# Nanobody substitutions against a secondary thiamine-phosphate synthase enzyme

## The starting design

The starting design was a 126-residue nanobody (VHH) modelled against a secondary thiamine-phosphate synthase enzyme from Gammaproteobacteria. All structures and binding effects here are computed predictions, and none was measured in a laboratory. Numbering is sequential along each chain and follows no antibody scheme.

Target: MSNCYKILNISTGRPFEVCDITEQVESVVRESGVLEGTVAITSLHTTCAISVNENEERLFEDIRNFLLTIASPEGSYKHNDLHLRINIPPDEPENAHAHLIAMILGNSETVPLHDGALVLGRYQSILLLEMDGPRERTYAVQVVGVS

Starting nanobody: QVQLVESGGGLVQAGGSLRLSCAVSGRTDDIYAVGWFRQAPGKEREFVAGITWPSDRTYVADSAKGRFTISRDNAKNSVYLQMDSLKPEDTALYYCAANLRRRAWAIRDAEDYDYWGQGTQVTVSS

Folding the sequences together gives this model.
């Protein structure tokens, strides 16, 4: 049984951004030498999600519009009452919508490995969704299995 | 960049045998699989056989099972397609291709192969 664990970094450039991280995950799988097993991909941030969906630019616009309709950045949220919160970081943003969206999407995905390859369909990509950017983000990739 | 060069094609009688070779060069570290495809005039390119780099696991199309064998020589960076019991319907231009994607569905579909050879003609006479 083998375990390969990596922390990866990505810089996001926009308040809402969909990043395809599939190639980075494939590289970790290749380095692991694992042929049969599983890969866990986990965002290490409460305002950044992991999802499997199609990498298509017009769909990304639909995803953005859909999610921001469910939890509008312009909405009224108690988390944004910064003056009523204690021990907040300097320059804490009004980002309650991003927390809610991240909770709906989830921060982790698990993908099987077979014959050293990710078990993804033709139109499936591993996506990191930034909802509170621009930021420096980290995510974990863990590969567990047999060679 | 990965380069692939096929050889070994030719004219053969039905029931005969040929061995195709694919010499693979360039940045070969990232290769996941090499596959053989064929295309007859007026038809779509179809999968014949493939072999993966991590485990040398082989895949053969149903139309070729029991007749064609794919193998690999790591020392020479070469992939071979041994074709036995050839039929006239095996007549086609045979291509080898390299796949760099680590996706489980990616072995049998030409669209998922990143680098292609120029092809070698196989003609099987009746």
């Amino acid at each position: 049984m083998s375990n390969c664990y990596k922390i990866l970094n990505i810089s996001t450039g926009r308040p809402f951004e969909v990043c395809d991280i599939t190639e980075q995950v494939e590289s970790v799988v290749r380095e692991s030498g694992v042929l049969e097993g599983t890969v866990a991909i986990t965002s290490l941030h409460t305002t950044c999600a992991i999802s499997v969906n199609e990498n298509e630019e017009r769909l990304f616009e639909d995803i953005r519009n859909f999610l921001l309709t469910i939890a509008s950045p312009e909405g009224s949220y108690k988390h944004n009452d910064l003056h009523l919160r204690i021990n907040i970081p300097p320059d804490e943003p009004e980002n309650a919508h991003a927390h809610l969206i991240a909770m709906i999407l989830g921060n982790s995905e698990t993908v099987p490995l077979h014959d050293g390859a990710l078990v993804l369909g033709r139109y499936q990509s591993i996506l990191l969704l930034e909802m509170d950017g621009p930021r420096e983000r980290t995510y974990a990739v863990q590969v567990v299995g047999v060679s | 960049q990965v380069q692939l060069v096929e050889s070994g094609g030719g004219l053969v009688q039905a029931g005969g045998s040929l061995r195709l070779s694919c010499a693979v060069s360039g940045r070969t570290d990232d290769i996941y699989a090499v596959g053989w495809f064929r295309q007859a005039p007026g038809k779509e390119r179809e999968f014949v056989a493939g072999i993966t780099w991590p485990s040398d696991r082989t895949y053969v199309a149903d139309s070729a099972k029991g007749r064609f064998t794919i193998s690999r020589d790591n020392a020479k960076n070469s992939v071979y397609l041994q074709m036995d019991s050839l039929k006239p319907e095996d007549t086609a231009l045979y291509y080898c291709a390299a796949n760099l994607r680590r996706r489980a569905w990616a072995i049998r579909d030409a669209e998922d192969y990143d680098y292609w050879g120029q092809g070698t003609q196989v003609t099987v006479s009746s």

The nanobody sat across a target helix bearing E26 and R30 and a loop running from H114 to Q124. Its Y32 in CDR1 and T52, S55 and Y59 in CDR2 hydrogen-bonded to target D115. CDR3 lay along the loop, pairing its backbone with target L118, and its acidic D109, E111 and D112 met target R122. At the helix, binder D30 formed a salt bridge with R30, and binder R103 with E26.

All substitutions below were in the nanobody. Each mutant was compared with its parent, the best design up to that point.

## D29F/D109N

Introduced into the parent, D29F/D109N produced a predicted loss in binding. Binder D29 in CDR1 had only grazed target R30, whereas D109 in CDR3 had a salt bridge to target R122. Both substitutions removed negative charge near an arginine, which may have weakened the attraction. The mutant could not be placed reliably, so its new contacts were unknown.

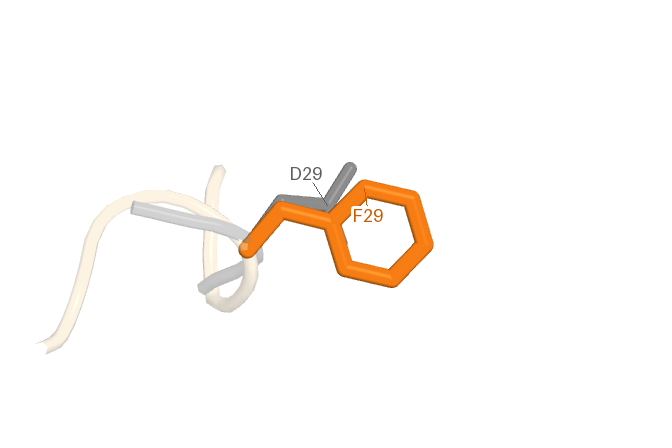
D29F is overlaid on the parent's pose with no target residue near enough to draw; in the close-ups, old side chains are gray, new ones orange and target residues blue. In every panel, a dashed line is a polar contact in that particular model; the text follows the consensus of the predictions, so the two can differ.

## Y32K/S55A

With Y32K/S55A, recognition of the target was predicted to deteriorate. Binder Y32 had hydrogen-bonded to the side chain and backbone of target D115 and rested against A117, while S55 also bonded to D115. No dependable pose emerged. Losing both hydroxyls plausibly cost more than a flexible lysine could recover through charge.

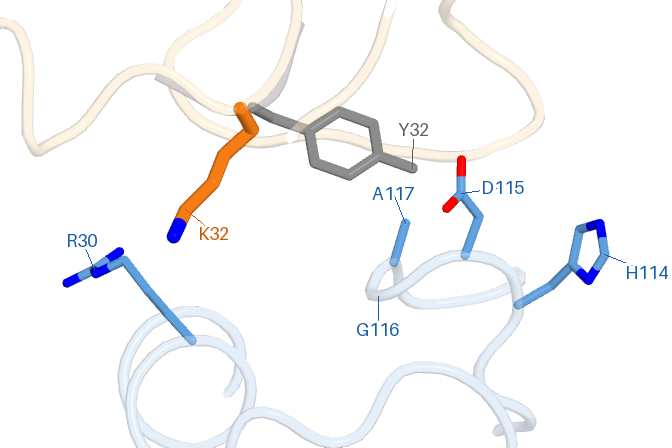
Y32K is overlaid on the parent's pose beside target R30 and H114 to A117.

## S55P/R103I

Once S55P/R103I was made, the modelled interaction was undermined. Proline could not supply binder S55's hydrogen bond to target D115, and isoleucine could not supply R103's salt bridge to target E26. Either loss might have mattered, but the binding mode was too uncertain to tell.

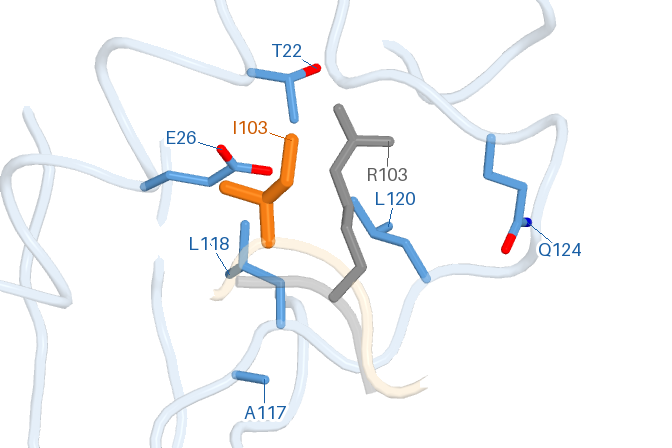
R103I is overlaid on the parent's pose near target T22, E26, L118, L120 and Q124.

## A104G/W105F

A104G/W105F seemed to diminish predicted affinity. In CDR3, A104 had made a backbone hydrogen bond with target L118 and touched V119, while W105 lay against target L120. The mutant had no trustworthy pose. Glycine can make the same backbone bond, but its flexibility may have loosened this stretch.

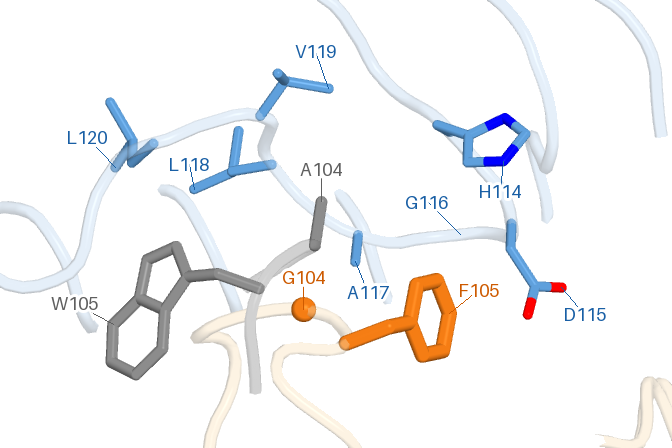
A104G and W105F are overlaid on the parent's pose along target H114 to L120.

## A104G/W105R

Computed scoring placed A104G/W105R below the parent, again without a settled pose. Arginine put a positive charge where binder W105 had met the nonpolar target L120. Both mutants with glycine at 104 had now fallen short, which cast suspicion on it, although neither tested it alone.

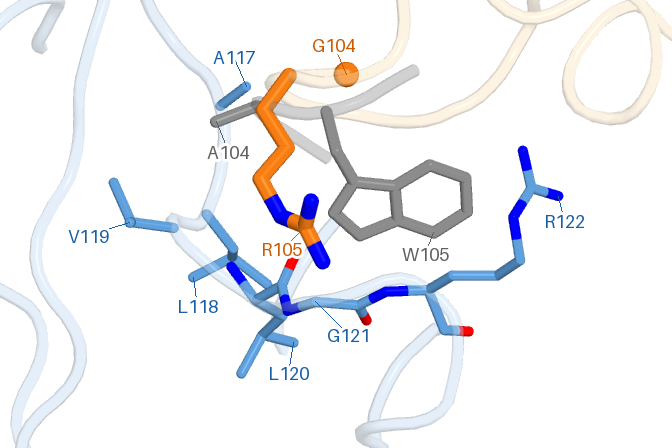
A104G and W105R are overlaid on the parent's pose along target A117 to R122.

## T52Y/A104I

In predicted binding, the T52Y/A104I mutant was impaired. Binder T52 had nestled against target D115 and hydrogen-bonded to it, and tyrosine would hold its hydroxyl much farther out. Isoleucine added a branch close to the backbone that paired with target L118. Either could have disturbed the fit, and the model offered no firm placement.

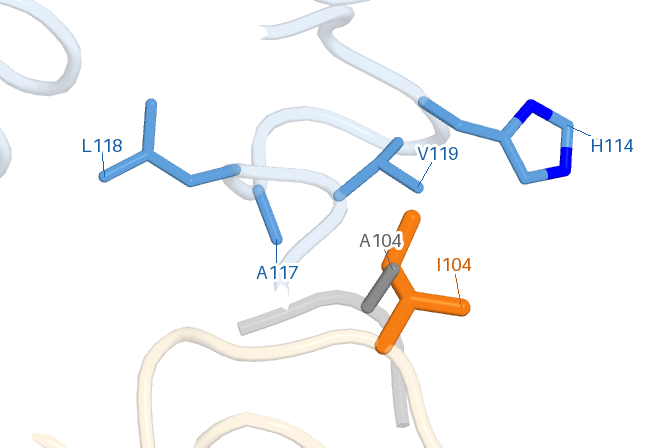
A104I is shown near target H114, A117, L118 and V119.

## W53L/W105L

Introduced into the parent, W53L/W105L produced a predicted gain in binding. Position 53 in CDR2 had no persistent target contact as either residue, and leucine at 105 gave up the tryptophan's contact with target L120. The contacts did not explain the gain, though they showed that this tryptophan was dispensable. The mutant became the parent.

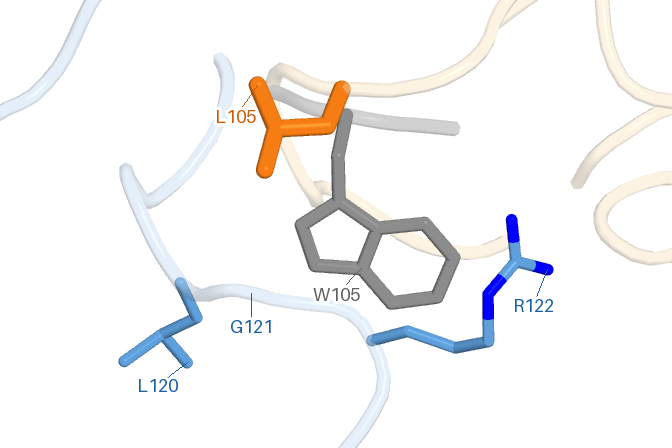
W105L is shown near target L120, G121 and R122.

## A104L/D109R

With A104L/D109R, recognition of the target was predicted to deteriorate sharply. Leucine enlarged binder A104 beside target L118 and V119, while arginine replaced the aspartate that had paired with target R122. Repulsion between the arginines was a plausible cause, but the pose was unresolved and the substitutions could not be separated.

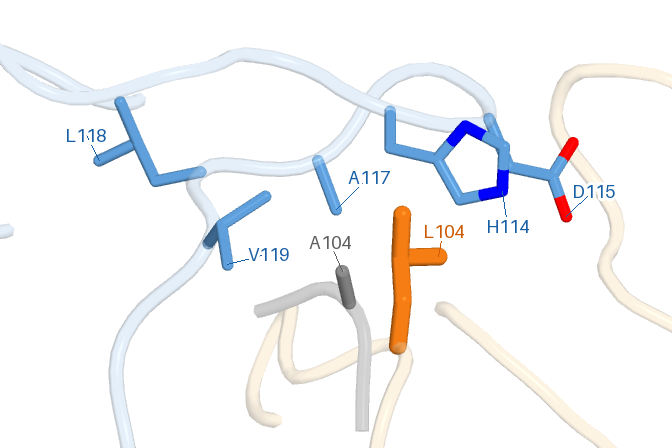
A104L is shown near target H114, D115 and A117 to V119.

## D30Y/Y32L

Once D30Y/Y32L was made, the modelled interaction was severely undermined, leaving no credible pose. The CDR1 substitutions removed the charge that paired with target R30 and the hydroxyl available to target D115. Leucine might still have covered target A117, but its side chain cannot hydrogen-bond. Both replacements of binder Y32 had now accompanied a decline.

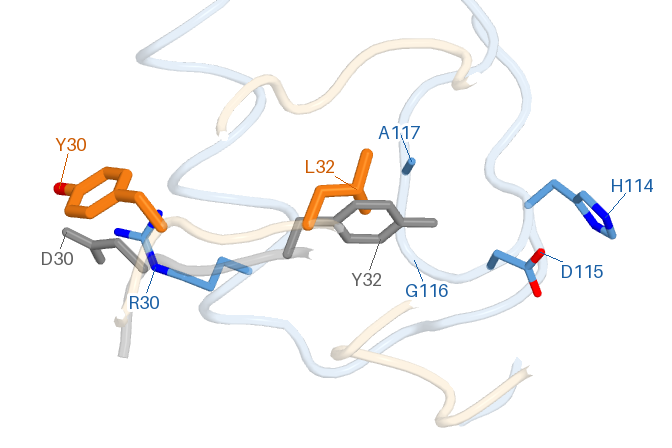
Y32L and D30Y are shown near target R30 and H114 to A117.

## L100V/R102Y

L100V/R102Y seemed to diminish predicted affinity. In CDR3, valine lost L100's faint contact with target R30. Tyrosine at 102 kept the arginine's packing against target E26 and R30 and its backbone bond with L118, but lost the contact with A117 and the hydrogen bond to the G116 backbone. It also removed a positive charge beside R30, so these mixed changes did not identify the cause.

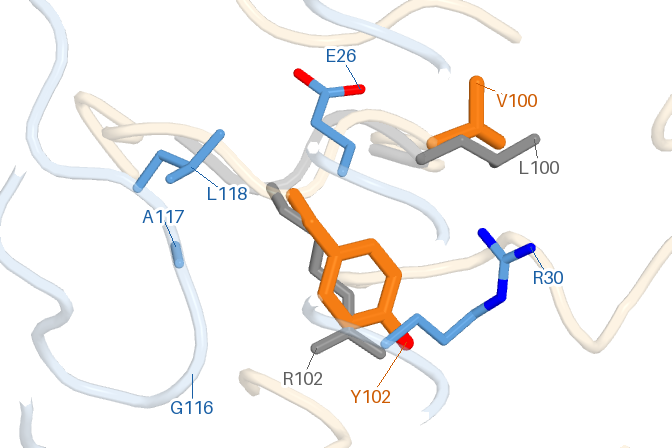
R102Y and L100V are shown near target E26, R30 and G116 to L118.

## D30M/D109T

Computed scoring placed D30M/D109T far below the parent. The binder's aspartates had formed salt bridges with target R30 and R122, respectively, and neither neutral replacement could do so. The mutant's position was indeterminate. As with D29F/D109N, stripping acids from near both target arginines appeared costly.

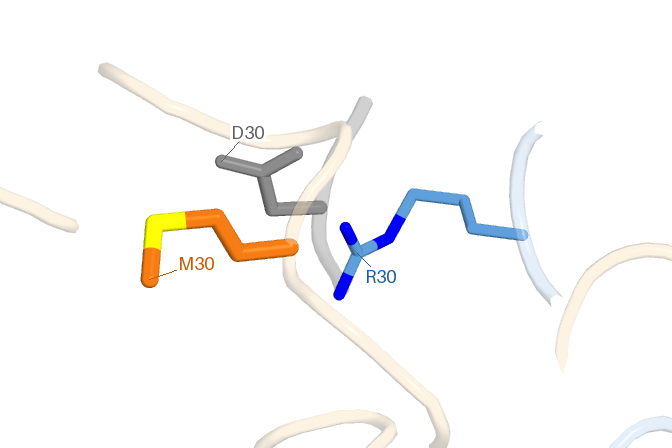
D30M is overlaid on the parent's pose next to target R30.

## D30E/Y113F

In predicted binding, the D30E/Y113F mutant was improved. Glutamate kept the negative charge but only brushed target R30, so the original salt bridge was not essential. Position 113 in CDR3 had no lasting target contact before or after. Binder D109 gained packing against target R122, hinting at a small shift of CDR3, although neither substitution could be credited alone. Both were carried forward.

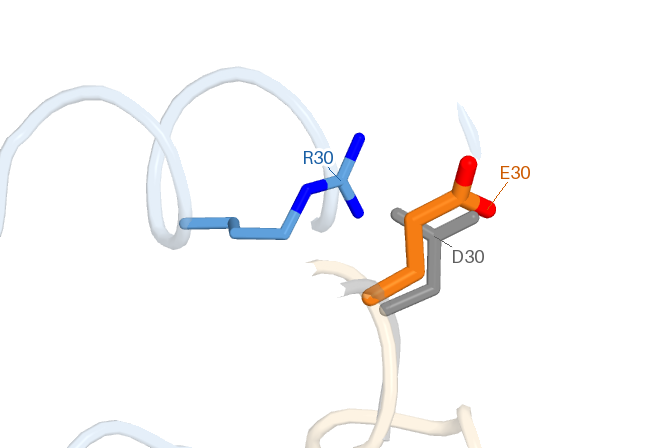
D30E is shown next to target R30.

## A104F/D112W

Introduced into the parent, A104F/D112W produced essentially no net change in predicted binding. In this parent, binder A104 lay against target H114. Phenylalanine instead reached target L120 and made the backbone bond with L118, and binder R103 gained contact with target T22.

Tryptophan at 112 lost the salt bridge to target R122, while binder Y32 lost a hydrogen bond to D115 and D109 lost its packing on R122. Gains and losses may have cancelled, and the parent was retained.

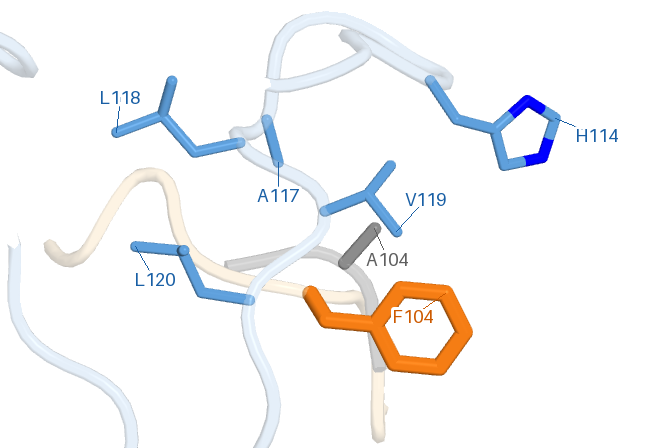
A104F is shown near target H114 and A117 to L120.

## A104L/D112G

With A104L/D112G, recognition of the target was predicted to improve. Leucine traded the alanine's contact with target H114 for the backbone bond with L118, and glycine gave up the salt bridge to R122. Binder R101 packed against target E26 and took over the salt bridge from R103. Binder R102 left target A117, and D109 no longer packed on R122.

CDR3 appeared to have resettled, perhaps helped by the flexible glycine. The result also pointed to D109R as the likelier problem in A104L/D109R, though the parents differed. This mutant became the parent.

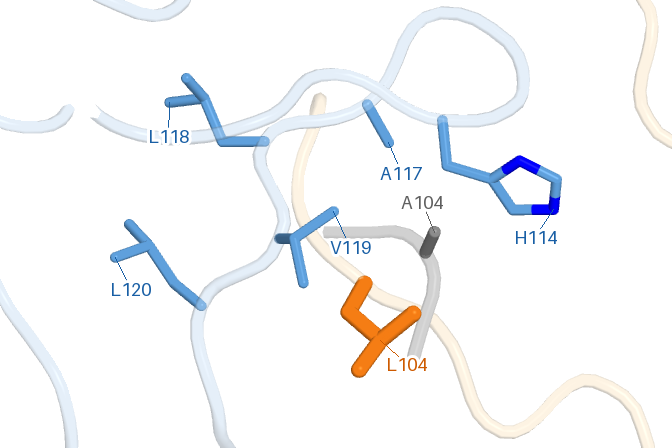
A104L is shown near target H114 and A117 to L120.

## E30Y/R102E

Once E30Y/R102E was made, the modelled interaction was greatly undermined, and no convincing pose remained. Binder E30 had lightly touched target R30. Binder R102 had lain across target E26 and R30 and bonded to the backbones of G116 and L118. Glutamate at 102 might have been repelled by E26, while tyrosine at 30 again removed an acid near R30.

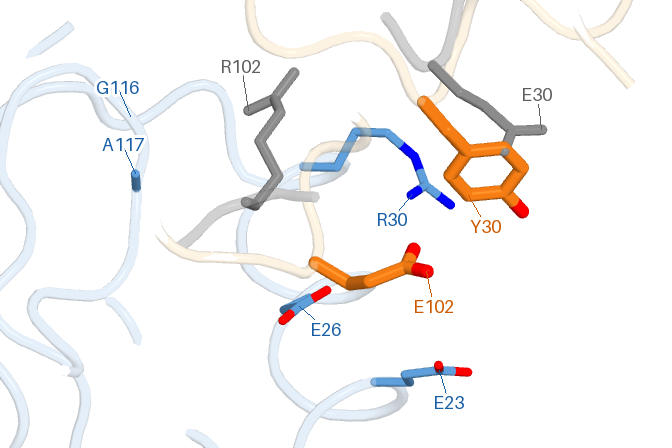
R102E and E30Y are overlaid on the parent's pose near target E23, E26, R30, G116 and A117.

## R102Y/R108K

R102Y/R108K seemed to enhance predicted affinity. Y102 kept the packing against target E26 and R30 and the backbone bond with L118. It lost the hydrogen bond to G116 but gained a backbone hydrogen bond to E26, and binder R103 came to rest on target L120. Position 108 in CDR3 made no regular target contact with either side chain.

A neutral ring may suit a surface bearing both charges. However, R102Y had accompanied a loss with L100V in an earlier parent, so any benefit depended on context or came from R108K. Both substitutions were kept.

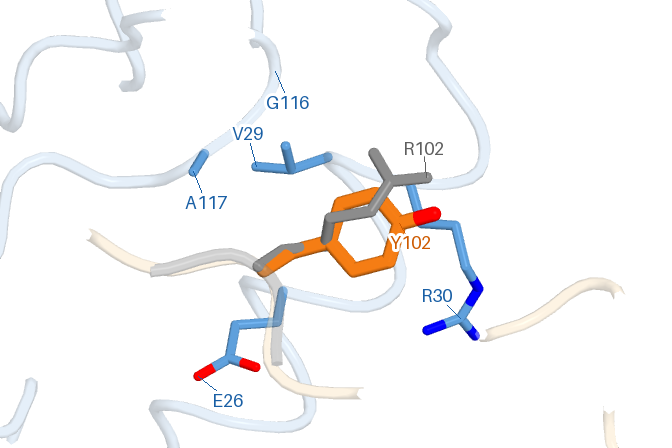
R102Y is shown near target E26, V29, R30, G116 and A117.

## R101Q/L104N

Computed scoring placed R101Q/L104N far below the parent. Binder R101 had by then packed against target E23 and E26 and formed salt bridges with both, which neutral glutamine could not reproduce. Asparagine made position 104 polar where its backbone paired with target L118. The lost charge was a likely contributor, but no reliable pose was available to support that reading.

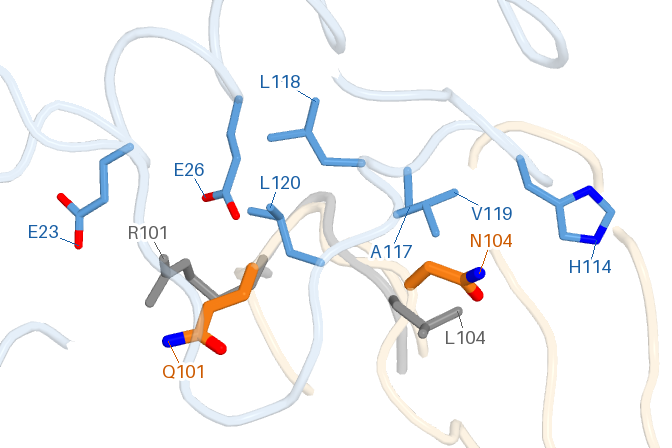
L104N and R101Q are shown near target E23, E26, H114 and A117 to L120.

## The final design

The best design was the R102Y/R108K mutant, carrying D30E/W53L/R102Y/A104L/W105L/R108K/D112G/Y113F relative to the start. It was predicted to bind far better than the starting nanobody, and its interface was modelled with confidence.

Final nanobody: QVQLVESGGGLVQAGGSLRLSCAVSGRTDEIYAVGWFRQAPGKEREFVAGITLPSDRTYVADSAKGRFTISRDNAKNSVYLQMDSLKPEDTALYYCAANLRYRLLAIKDAEGFDYWGQGTQVTVSS

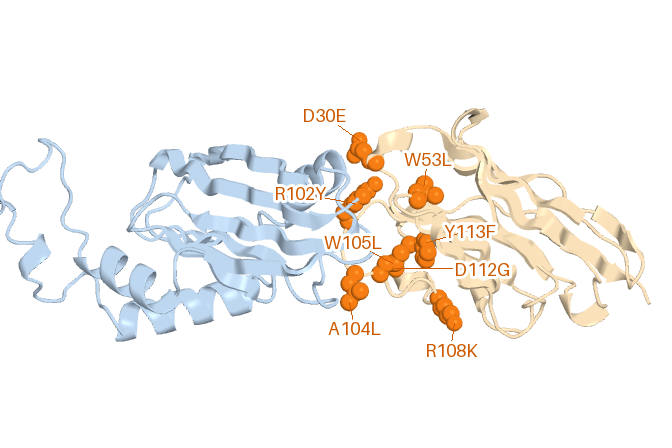
The final complex is shown with the target in pale blue, the binder in pale orange and side chains that differ from the start as orange spheres.

## What the predictions favored

At target D115, the predictions favored hydroxyl side chains: binder Y32, which also covered target A117, and the small T52 and S55. At the helix, they favored arginine at 101 for target E23 and E26, tyrosine at 102 across E26 and R30 in the final context, and an acid at 30 near R30.

Along the target loop, binder 102 and 104 paired with the L118 backbone, with a nonpolar side chain, preferably leucine, favored at 104. Binder R103 packed on target E26 and L120 and hydrogen-bonded to the G121 and Q124 backbones. Binder E111 held the remaining salt bridge to target R122. The acid at 112 and the tryptophans at 53 and 105 were dispensable.

The predictions argued against removing the hydroxyls around target D115, neutralizing binder 30, 101 or 103, or replacing D109, even though D109 had no steady contact in the final model. Glutamate at 102 and glycine or asparagine at 104 were also disfavored. Every substitution was tested with a partner, so these preferences remained inferences about individual positions.